The starting design is an antibody Fv that sits against a pathogenicity island protein, touching it with all of its heavy-chain CDR loops and with CDR-L1 and CDR-L3 of the light chain. Every structure and binding outcome here is computed, and none has been measured.

Target sequence: MEFIGFADAQEFIKISGISEWHFEREVCANAEFRKTCMFRFGKGGKRYIEIEPALKFIKENILIRETDL

Starting design: VH: QVQLQESGPGLVKPSETLSLTCTVSGGSVDGYFLSWIRQPPGKGLEWIGYILYSDSQIYNPSLKSRVTISVDTAKNQFSLNLNSVTAADTAVYYCARSLDPDPEINLRSIIFAVWGQGTPVTVSS VL: DIVMTQSPLSLPVTPGEPASMSCRSSQSLLDAKGINFLDWYLQKPGQSPQLLIYLASKRFSGVSDRFSGSGSGTNFTLKISRVEAEDVGVYYCMQSFEPPITFGPGTKVDIK

Co-folded model of the target and the binder:
């Protein structure tokens, strides 16, 4: 399965398997995530997430490996 | 400097829809958690829900089937619709905007930093 | 739902004296990064709530340094070092760890 292009925020949340609450509080809160993975056509517009970089970012910078707990 | 003001009818008939608007001045609605909270007479505070970026909403499960929160970024306003009201929905309704993001901890918090003055709503026939 | 409790429910105070109140949660509010998602609000008579302390111990902008918050996990304390007449009102704790966002029942602070 290839993830090419952008998803709006609701579709990305479904793709990620992360709850909406954790996405907004933990992922979208990260300024580097917003800078590199999240885009809008303008203020007040829908958020679009670039799927592959976003999943990589979350795995590498947000989620914690089970064995590191 | 950021100010929030609730507006809407103070009296709503049972089974009808309660509609309220919060107008934000001196600051932005964009990218903040925008919440509604209510307080029944002589009782504590109950969170109703939030909207963020016009595309993310979570509602209190106790109200989820009846509530819609929306935002109009161009007007710098956000709104509450609560359908099918009963006497149990009589309360003072507050709007709130979240705390500014803290760049040191990369945390976006729902914490209610700025509140409106509150608008009393009575549900009565 | 995370249940929040507060004690005492009524706290008579004398101006100039310290005051202290507790908040407990039915589960830990501490996340993996060591952040406690517990906040304190004051609702003065006839007014809307106002933020005092956030994330257990951080004072909101403009809040007097007479107020301090402490605690972790499931047990939290708000202290007023010297009570003033303007401190009268109901103090609510709130958890922002997970929805639904829930408040404690409040501690009503009154002058003796």
């Amino acid at each position: 399965m290839e993830f090419i292009g952008f998803a709006d925020a609701q579709e990305f949340i479904k793709i990620s398997g992360i709850s909406e609450w954790h996405f907004e509080r933990e992922v979208c809160a990260n300024a580097e995530f917003r800078k590199t993975c999240m885009f809008r056509f303008g203020k007040g517009g829908k958020r679009y997430i670039e799927i592959e970089p976003a999943l990589k970012f979350i795995k590498e910078n947000i989620l914690i490996r089970e064995t590191d707990l | 400097q950021v100010q929030l003001q609730e507006s809407g009818p103070g009296l709503v008939k049972p089974s009808e829809t309660l509609s309220l608007t919060c107008t934000v001045s001196g600051g932005s609605v964009d990218g903040y958690f925008l919440s509604w909270i209510r307080q029944p007479p002589g009782k504590g505070l109950e969170w109703i829900g939030y909207i963020l970026y016009s595309d993310s909403q979570i509602y209190n499960p106790s109200l989820k089937s009846r509530v819609t929160i929306s935002v109009d970024t161009a007007k710098n306003q956000f709104s509450l619709n609560l359908n099918s009201v009963t006497a149990a929905d009589t309360a003072v309704y507050y709007c709130a905007r979240s705390l500014d993001p803290d760049p040191e901890i990369n945390l976006r918090s729902i914490i209610f930093a700025v509140w409106g003055q509150g608008t009393p709503v009575t549900v009565s026939s | 739902d995370i249940v929040m409790t507060q004690s005492p429910l009524s706290l008579p105070v004398t101006p100039g004296e310290p005051a202290s109140m507790s908040c407990r949660s039915s589960q830990s509010l501490l996340d993996a990064k060591g952040i406690n998602f517990l906040d304190w609000y004051l609702q003065k008579p006839g007014q809307s709530p106002q933020l005092l302390i956030y994330l257990a111990s951080k004072r909101f902008s403009g809040v007097s340094d007479r107020f301090s918050g402490s605690g972790s996990g499931t047990n939290f304390t708000l202290k007023i070092s010297r009570v003033e007449a303007e401190d009268v009102g109901v103090y609510y704790c709130m958890q922002s760890f997970e929805p639904p966002i829930t408040f404690g029942p409040g501690t009503k602070v009154d002058i003796k």

Binder residues carry H: or L: for the heavy or light chain, while target residues have no prefix. Numbering runs sequentially along each chain rather than following an antibody scheme.

The binder's chains meet around the target's W21 and R25. H:Y50, H:I58, H:I110, L:P99 and L:I101 surround the tryptophan, while H:L107, L:F37 and the CDR-L3 backbone hold the arginine. Nearby, CDR-H2 covers the acidic E20 and E24, and H:D30 and H:D55 form salt bridges with R40 and R47, respectively. Each trial modifies the current lead, meaning the best design so far.

In trial 1, the H:N106S variant is predicted to bind less avidly than the starting design. The CDR-H3 asparagine rests against N30, whereas serine makes no lasting contact with the target. Serine is still polar, but it seems too short to span this gap.

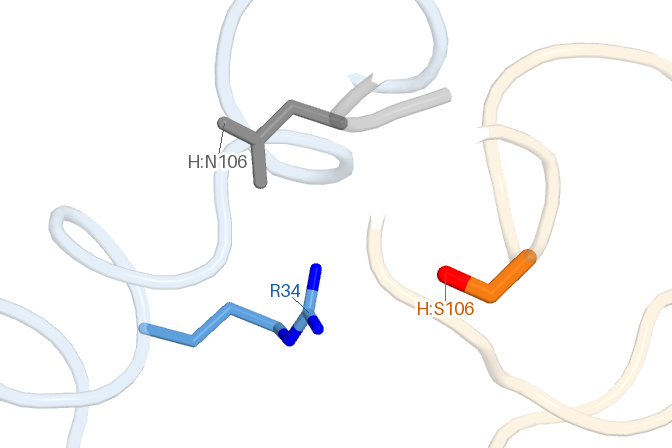
H:N106S near R34, with the old binder laid onto the new pose; close-ups show the old side chain in gray, the new one in orange and target residues in blue. In every panel, a dashed line is a polar contact in that particular model; the text follows the consensus of the predictions, so the two can differ.

Carrying H:S56A + L:D31K, the design in trial 2 is expected to be a weaker binder than the current lead. Alanine lacks the hydroxyl with which H:S56 hydrogen-bonds to E20 and E24, and the neighboring H:Q57 backbone lets go of E20. L:K31 gains a hydrogen bond to the target's H22, but trades a like-charge pairing with E26 for another with R25. Either substitution could be responsible.

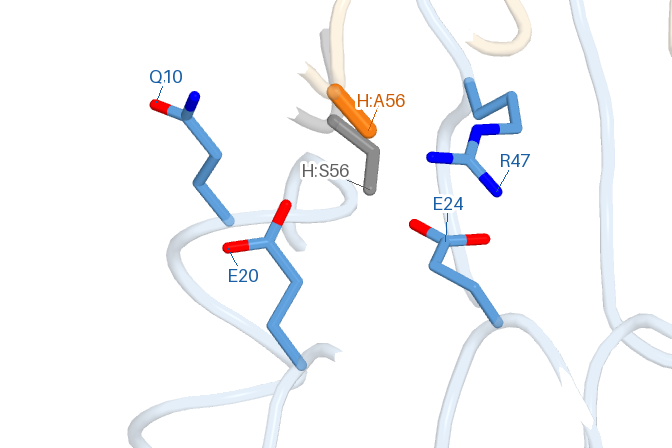
H:S56A with target residues Q10, E20, E24 and R47.

Trial 3 brings H:S56R + L:F97H, and predicted binding deteriorates relative to the current lead. Arginine forms a salt bridge with E20, but the serine's hydrogen bonds disappear, as do those from the CDR-H2 backbone to Q10 and E20. The long side chain may unsettle the loop despite its suitable charge. L:H97 preserves the backbone bonds to W21 and R25.

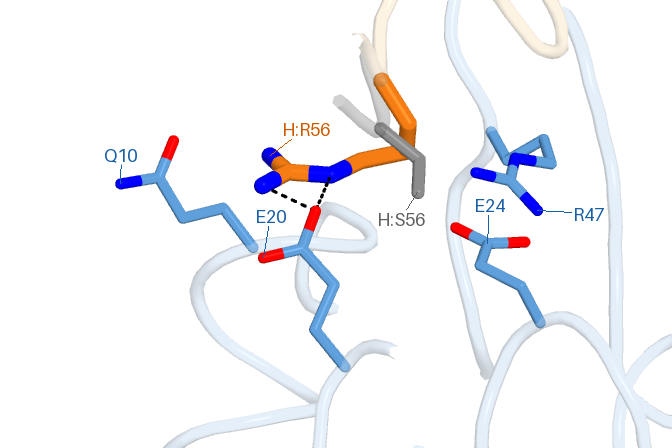
H:S56R beside the target's E20 and E24, with Q10 and R47 also drawn.

In trial 4, the binder bearing H:S56T + L:P99L is expected to stick about as well as the current lead. Threonine keeps a hydroxyl but bonds to Q10 and R47 instead of the glutamates, and leucine takes over the proline's contact with W21. Gains and losses elsewhere appear to balance, and neither substitution is kept.

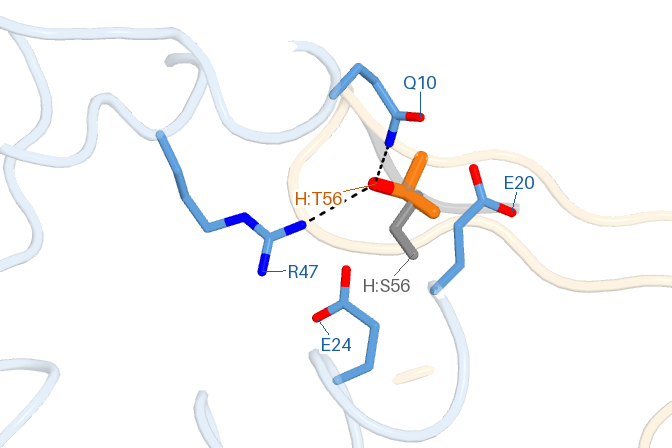
H:S56T among target residues Q10, E20, E24 and R47.

In the H:L52I variant of trial 5, predicted recognition of the target improves over the current lead. Leucine and isoleucine both lie against E24, so the visible differences are elsewhere: H:D55 no longer sits close to the like-charged E24, and H:P101 now meets A29. Branching nearer the backbone may adjust how CDR-H2 settles. H:L52I is carried forward.

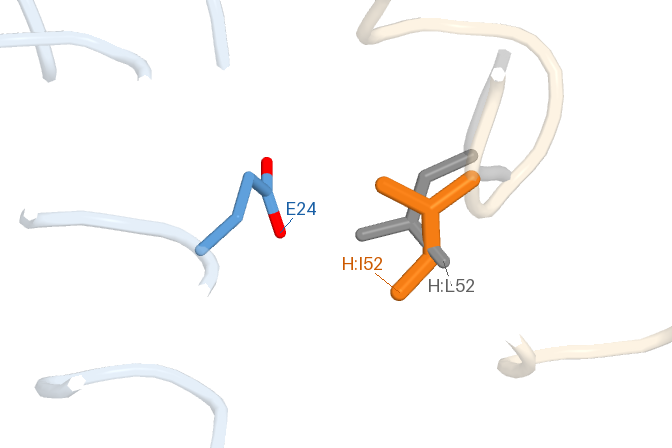
H:L52I next to the target's E24.

Predicted affinity following H:P101I, in trial 6, turns out essentially unchanged. Isoleucine touches A29 just as proline does, which suggests that either nonpolar side chain suits this small hydrophobic spot. H:F33 and H:R108 pick up contacts with R25, while H:I58 loses E20. The current lead stays.

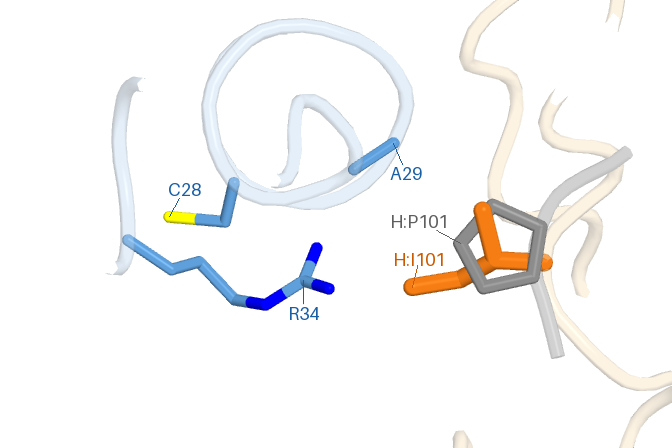
H:P101I with target residues C28, A29 and R34.

Trial 7's H:D30Y variant is predicted to bind far less avidly than the current lead. Tyrosine lies against R40 and hydrogen-bonds to it, but a neutral ring cannot replace the aspartate's salt bridge. H:Y53 also loses R40, and H:D55 loses its bond to the R47 backbone. The charge pair may therefore help position the adjacent loop too.

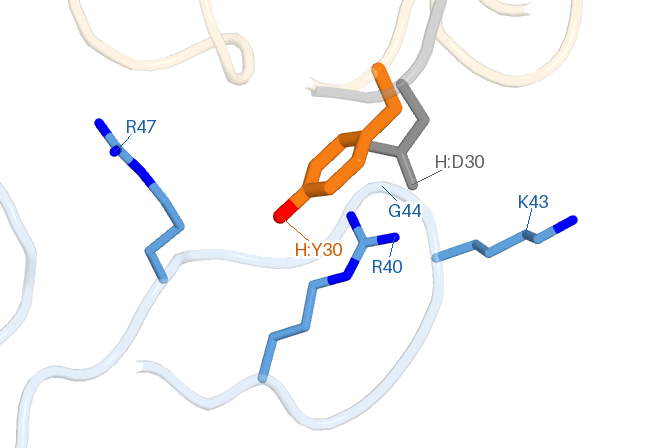
H:D30Y with target residues R40, K43, G44 and R47.

With H:D55Y + L:F37G, the design in trial 8 is computed to be a much weaker binder than the current lead. H:D55 engages both the charge and the backbone of R47, whereas tyrosine simply leans on A9 and Q10. Glycine, meanwhile, removes the ring that supports R25. A new salt bridge from L:D31 to R25 apparently cannot compensate, and the costs of the two substitutions cannot be separated.

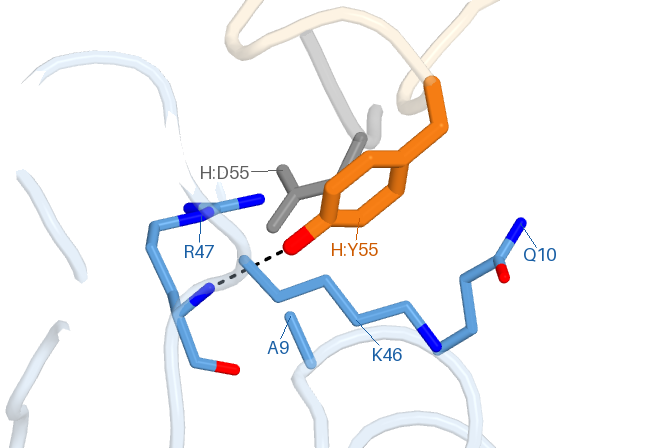
H:D55Y with target residues A9, Q10, K46 and R47.

Trial 9 brings H:D30V + H:S56T, and modelled binding deteriorates sharply against the current lead. Valine touches G44 and gives up the salt bridge to R40, while threonine hydrogen-bonds to E24 and R47. Since H:S56T is tolerated in trial 4, the lost aspartate is the likelier cause, although the threonine has different partners here.

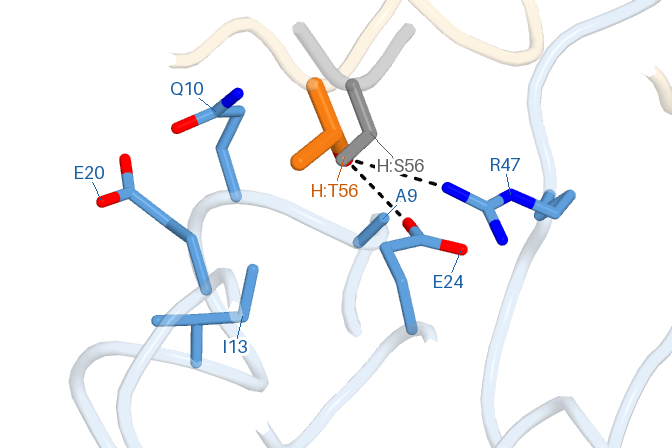
H:S56T with nearby target residues, including Q10, E20, E24 and R47.

The binder bearing H:D30R + H:I58T in trial 10 is predicted to stick far worse than the current lead. Its placement on the target is too uncertain for new contacts to be read. Chemistry offers a guess: arginine would bring a positive charge toward R40, and threonine offers less nonpolar surface where H:I58 meets E20 and W21.

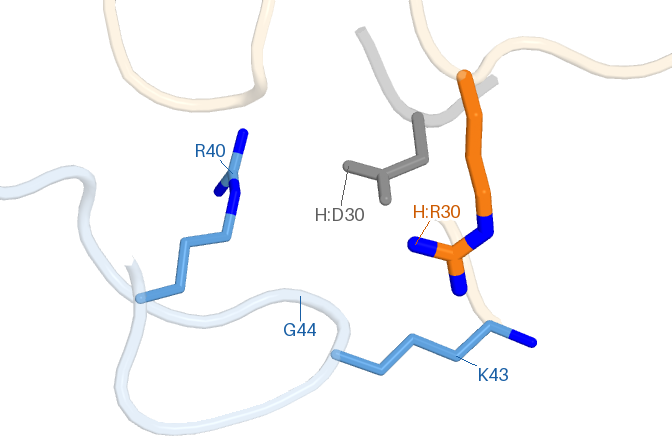
H:D30R with target residues R40, K43 and G44.

In trial 11's H:I111N + L:I101A variant, computed recognition is improved over the current lead. Neither residue at H:111 holds a contact with the target. The small L:A101 only grazes W21, but the framework residue H:W47 now reaches that tryptophan, and the L:S96 backbone hydrogen-bonds to it. Trimming the side chain may let W21 settle more snugly, though an indirect effect of H:I111N is also possible. Both substitutions are carried forward.

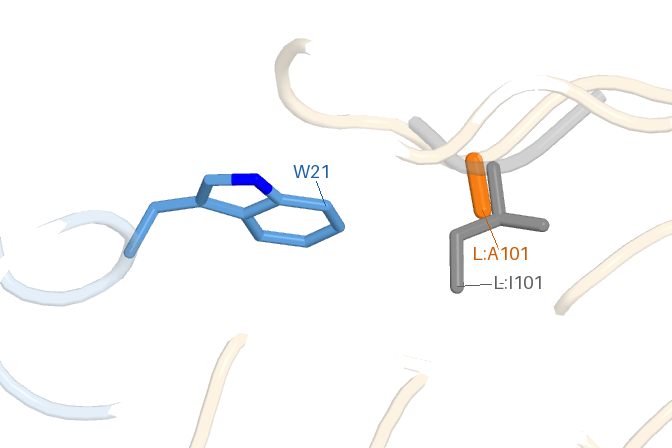
L:I101A next to the target's W21.

Following H:P101H + L:F37I in trial 12, predicted affinity turns out lower than the current lead's. Histidine exchanges the nonpolar contact with A29 for a hydrogen bond to R34. Isoleucine hardly reaches R25, which also loses its bonds to the backbones of H:R108 and L:S96. Flat aromatic rings pair well with arginine, so a looser hold on R25 is a plausible explanation, though the histidine may contribute.

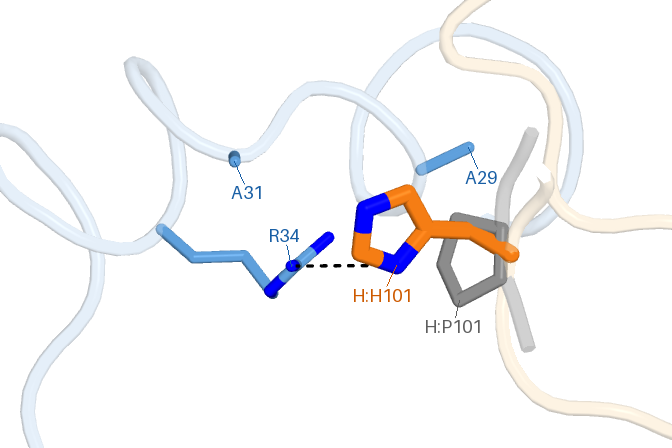
H:P101H with target residues A29, A31 and R34.

In trial 13, the H:P101I + H:S109P variant is predicted to bind more avidly than the current lead. Isoleucine maintains the contact with A29. H:S109 only brushes R25 and its replacement has no lasting contact, but the flanking H:R108 and H:I110 now press against R25, and H:R108 bonds to the E24 backbone.

Proline restricts backbone motion and may steady CDR-H3. H:P101I alone makes little difference in trial 6, which points to the proline or the combination, although that comparison uses an earlier lead. Both substitutions are kept.

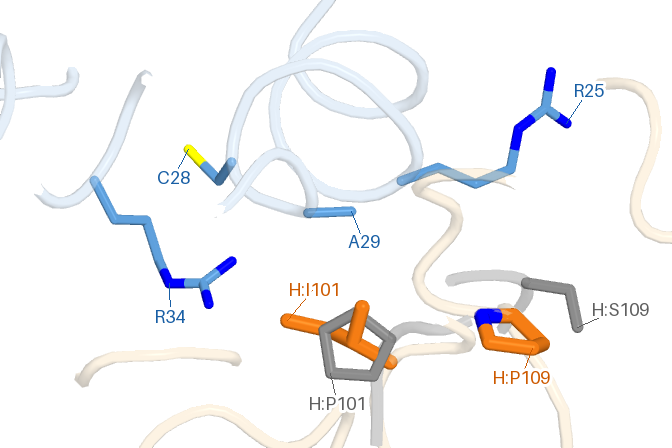
H:P101I + H:S109P with target residues R25, C28, A29 and R34.

Carrying H:I110W + L:S96Y, the design in trial 14 is expected to be a weaker binder than the current lead. Both positions keep R25 but lose W21. H:W47, H:Y50 and the L:F97 backbone lose it too, although L:E98 gains a contact there. Together, the large rings seem to crowd the target's tryptophan out of its seat.

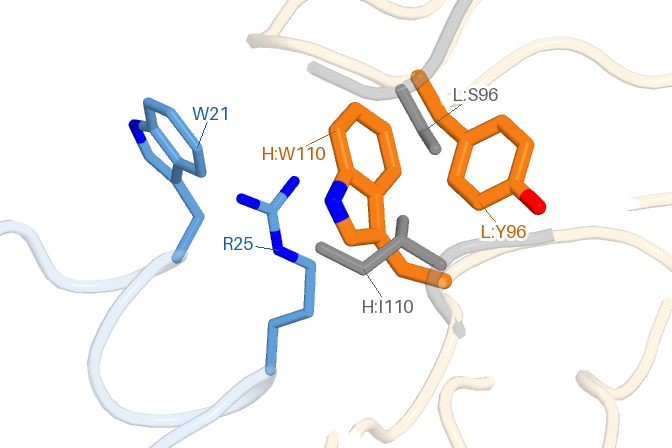
H:I110W + L:S96Y beside the target's W21 and R25.

Trial 15 brings H:D30W, and predicted binding deteriorates relative to the current lead. Tryptophan spreads over R40 and G44 in place of the salt bridge, while H:Y53 parts from M38 and R40, and H:D55 from the R47 backbone. As with tyrosine, extra surface appears to be a poor exchange for a complementary charge.

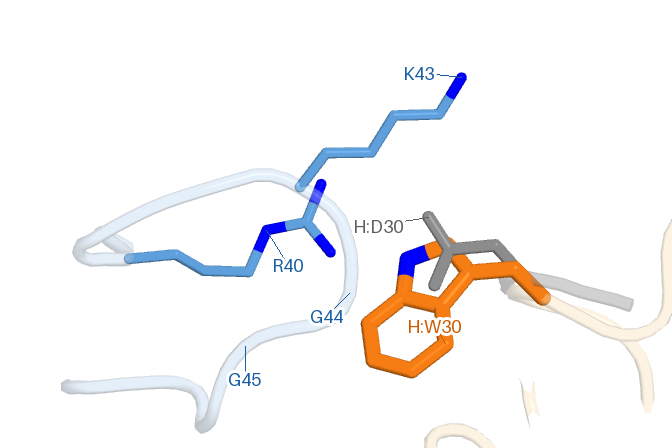
H:D30W with target residues R40, K43, G44 and G45.

In trial 16, the binder bearing H:I52H + L:A32R is expected to stick less well than the current lead. Histidine stays against E24 and adds a hydrogen bond. Where alanine just skims I64 and L69, arginine forms a salt bridge with E26, rests on I64, and bonds to the target's H22 and I62 backbone. H:R108 loses some of its hold on E24 and R25, but the contacts do not clearly explain the result.

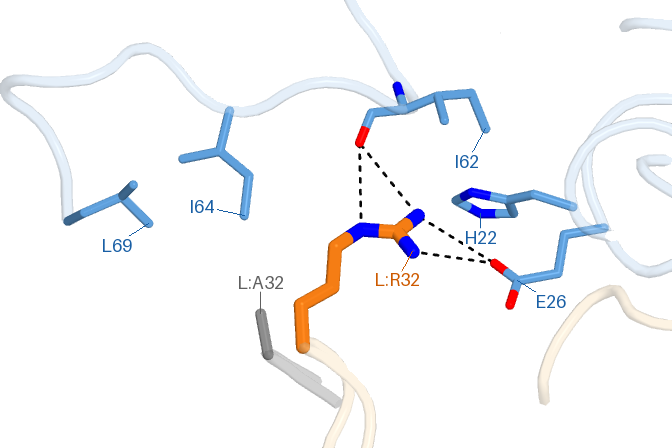
L:A32R with target residues H22, E26, I62, I64 and L69.

The best design overall is the one from trial 13, which carries H:L52I + H:P101I + H:S109P + H:I111N + L:I101A. It is predicted to bind far better than the starting design, and its interface is modelled with confidence.

Final design: VH: QVQLQESGPGLVKPSETLSLTCTVSGGSVDGYFLSWIRQPPGKGLEWIGYIIYSDSQIYNPSLKSRVTISVDTAKNQFSLNLNSVTAADTAVYYCARSLDIDPEINLRPINFAVWGQGTPVTVSS VL: DIVMTQSPLSLPVTPGEPASMSCRSSQSLLDAKGINFLDWYLQKPGQSPQLLIYLASKRFSGVSDRFSGSGSGTNFTLKISRVEAEDVGVYYCMQSFEPPATFGPGTKVDIK

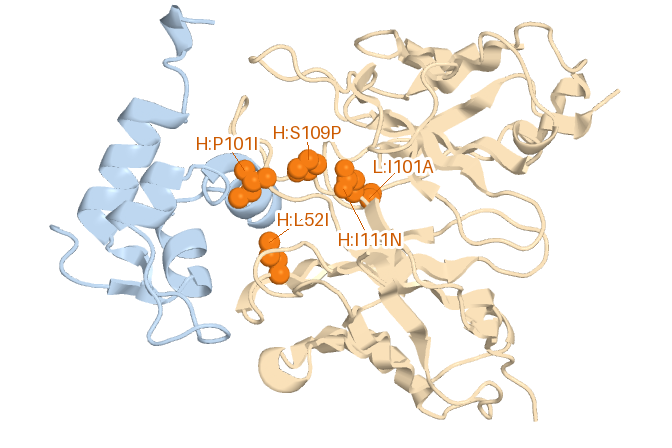
The whole final complex, with the target in pale blue, the binder in pale orange and side chains that differ from the start as orange spheres.

Against this target, the predictions favor a close but uncrowded fit around W21 and R25. The tryptophan is held by aromatic H:W47 and H:Y50 and aliphatic H:I58 and H:I110, with small residues at L:96 and L:101. The arginine is supported by the L:F37 ring and CDR-H3, and the backbones of L:S96 and L:F97 bond to both target residues. The favored CDR-H3 has a nonpolar H:101 facing A29, asparagine at H:106 reaching N30, and H:P109 and H:N111 away from direct contact.

Across the charged surface, the predictions favor aspartate at H:30 for R40 and at H:55 for R47, with isoleucine at H:52 and a small hydroxyl side chain at H:56 beside E24. The clearest thing to avoid is replacing H:D30. Shortening H:N106 is also disfavored, as are, on the less certain evidence of paired substitutions, losing H:D55, removing the L:F37 ring and adding large rings at H:110 and L:96. New salt bridges alone do not guarantee a predicted gain: the improvements here come with modest substitutions that appear to help neighboring residues fit the target.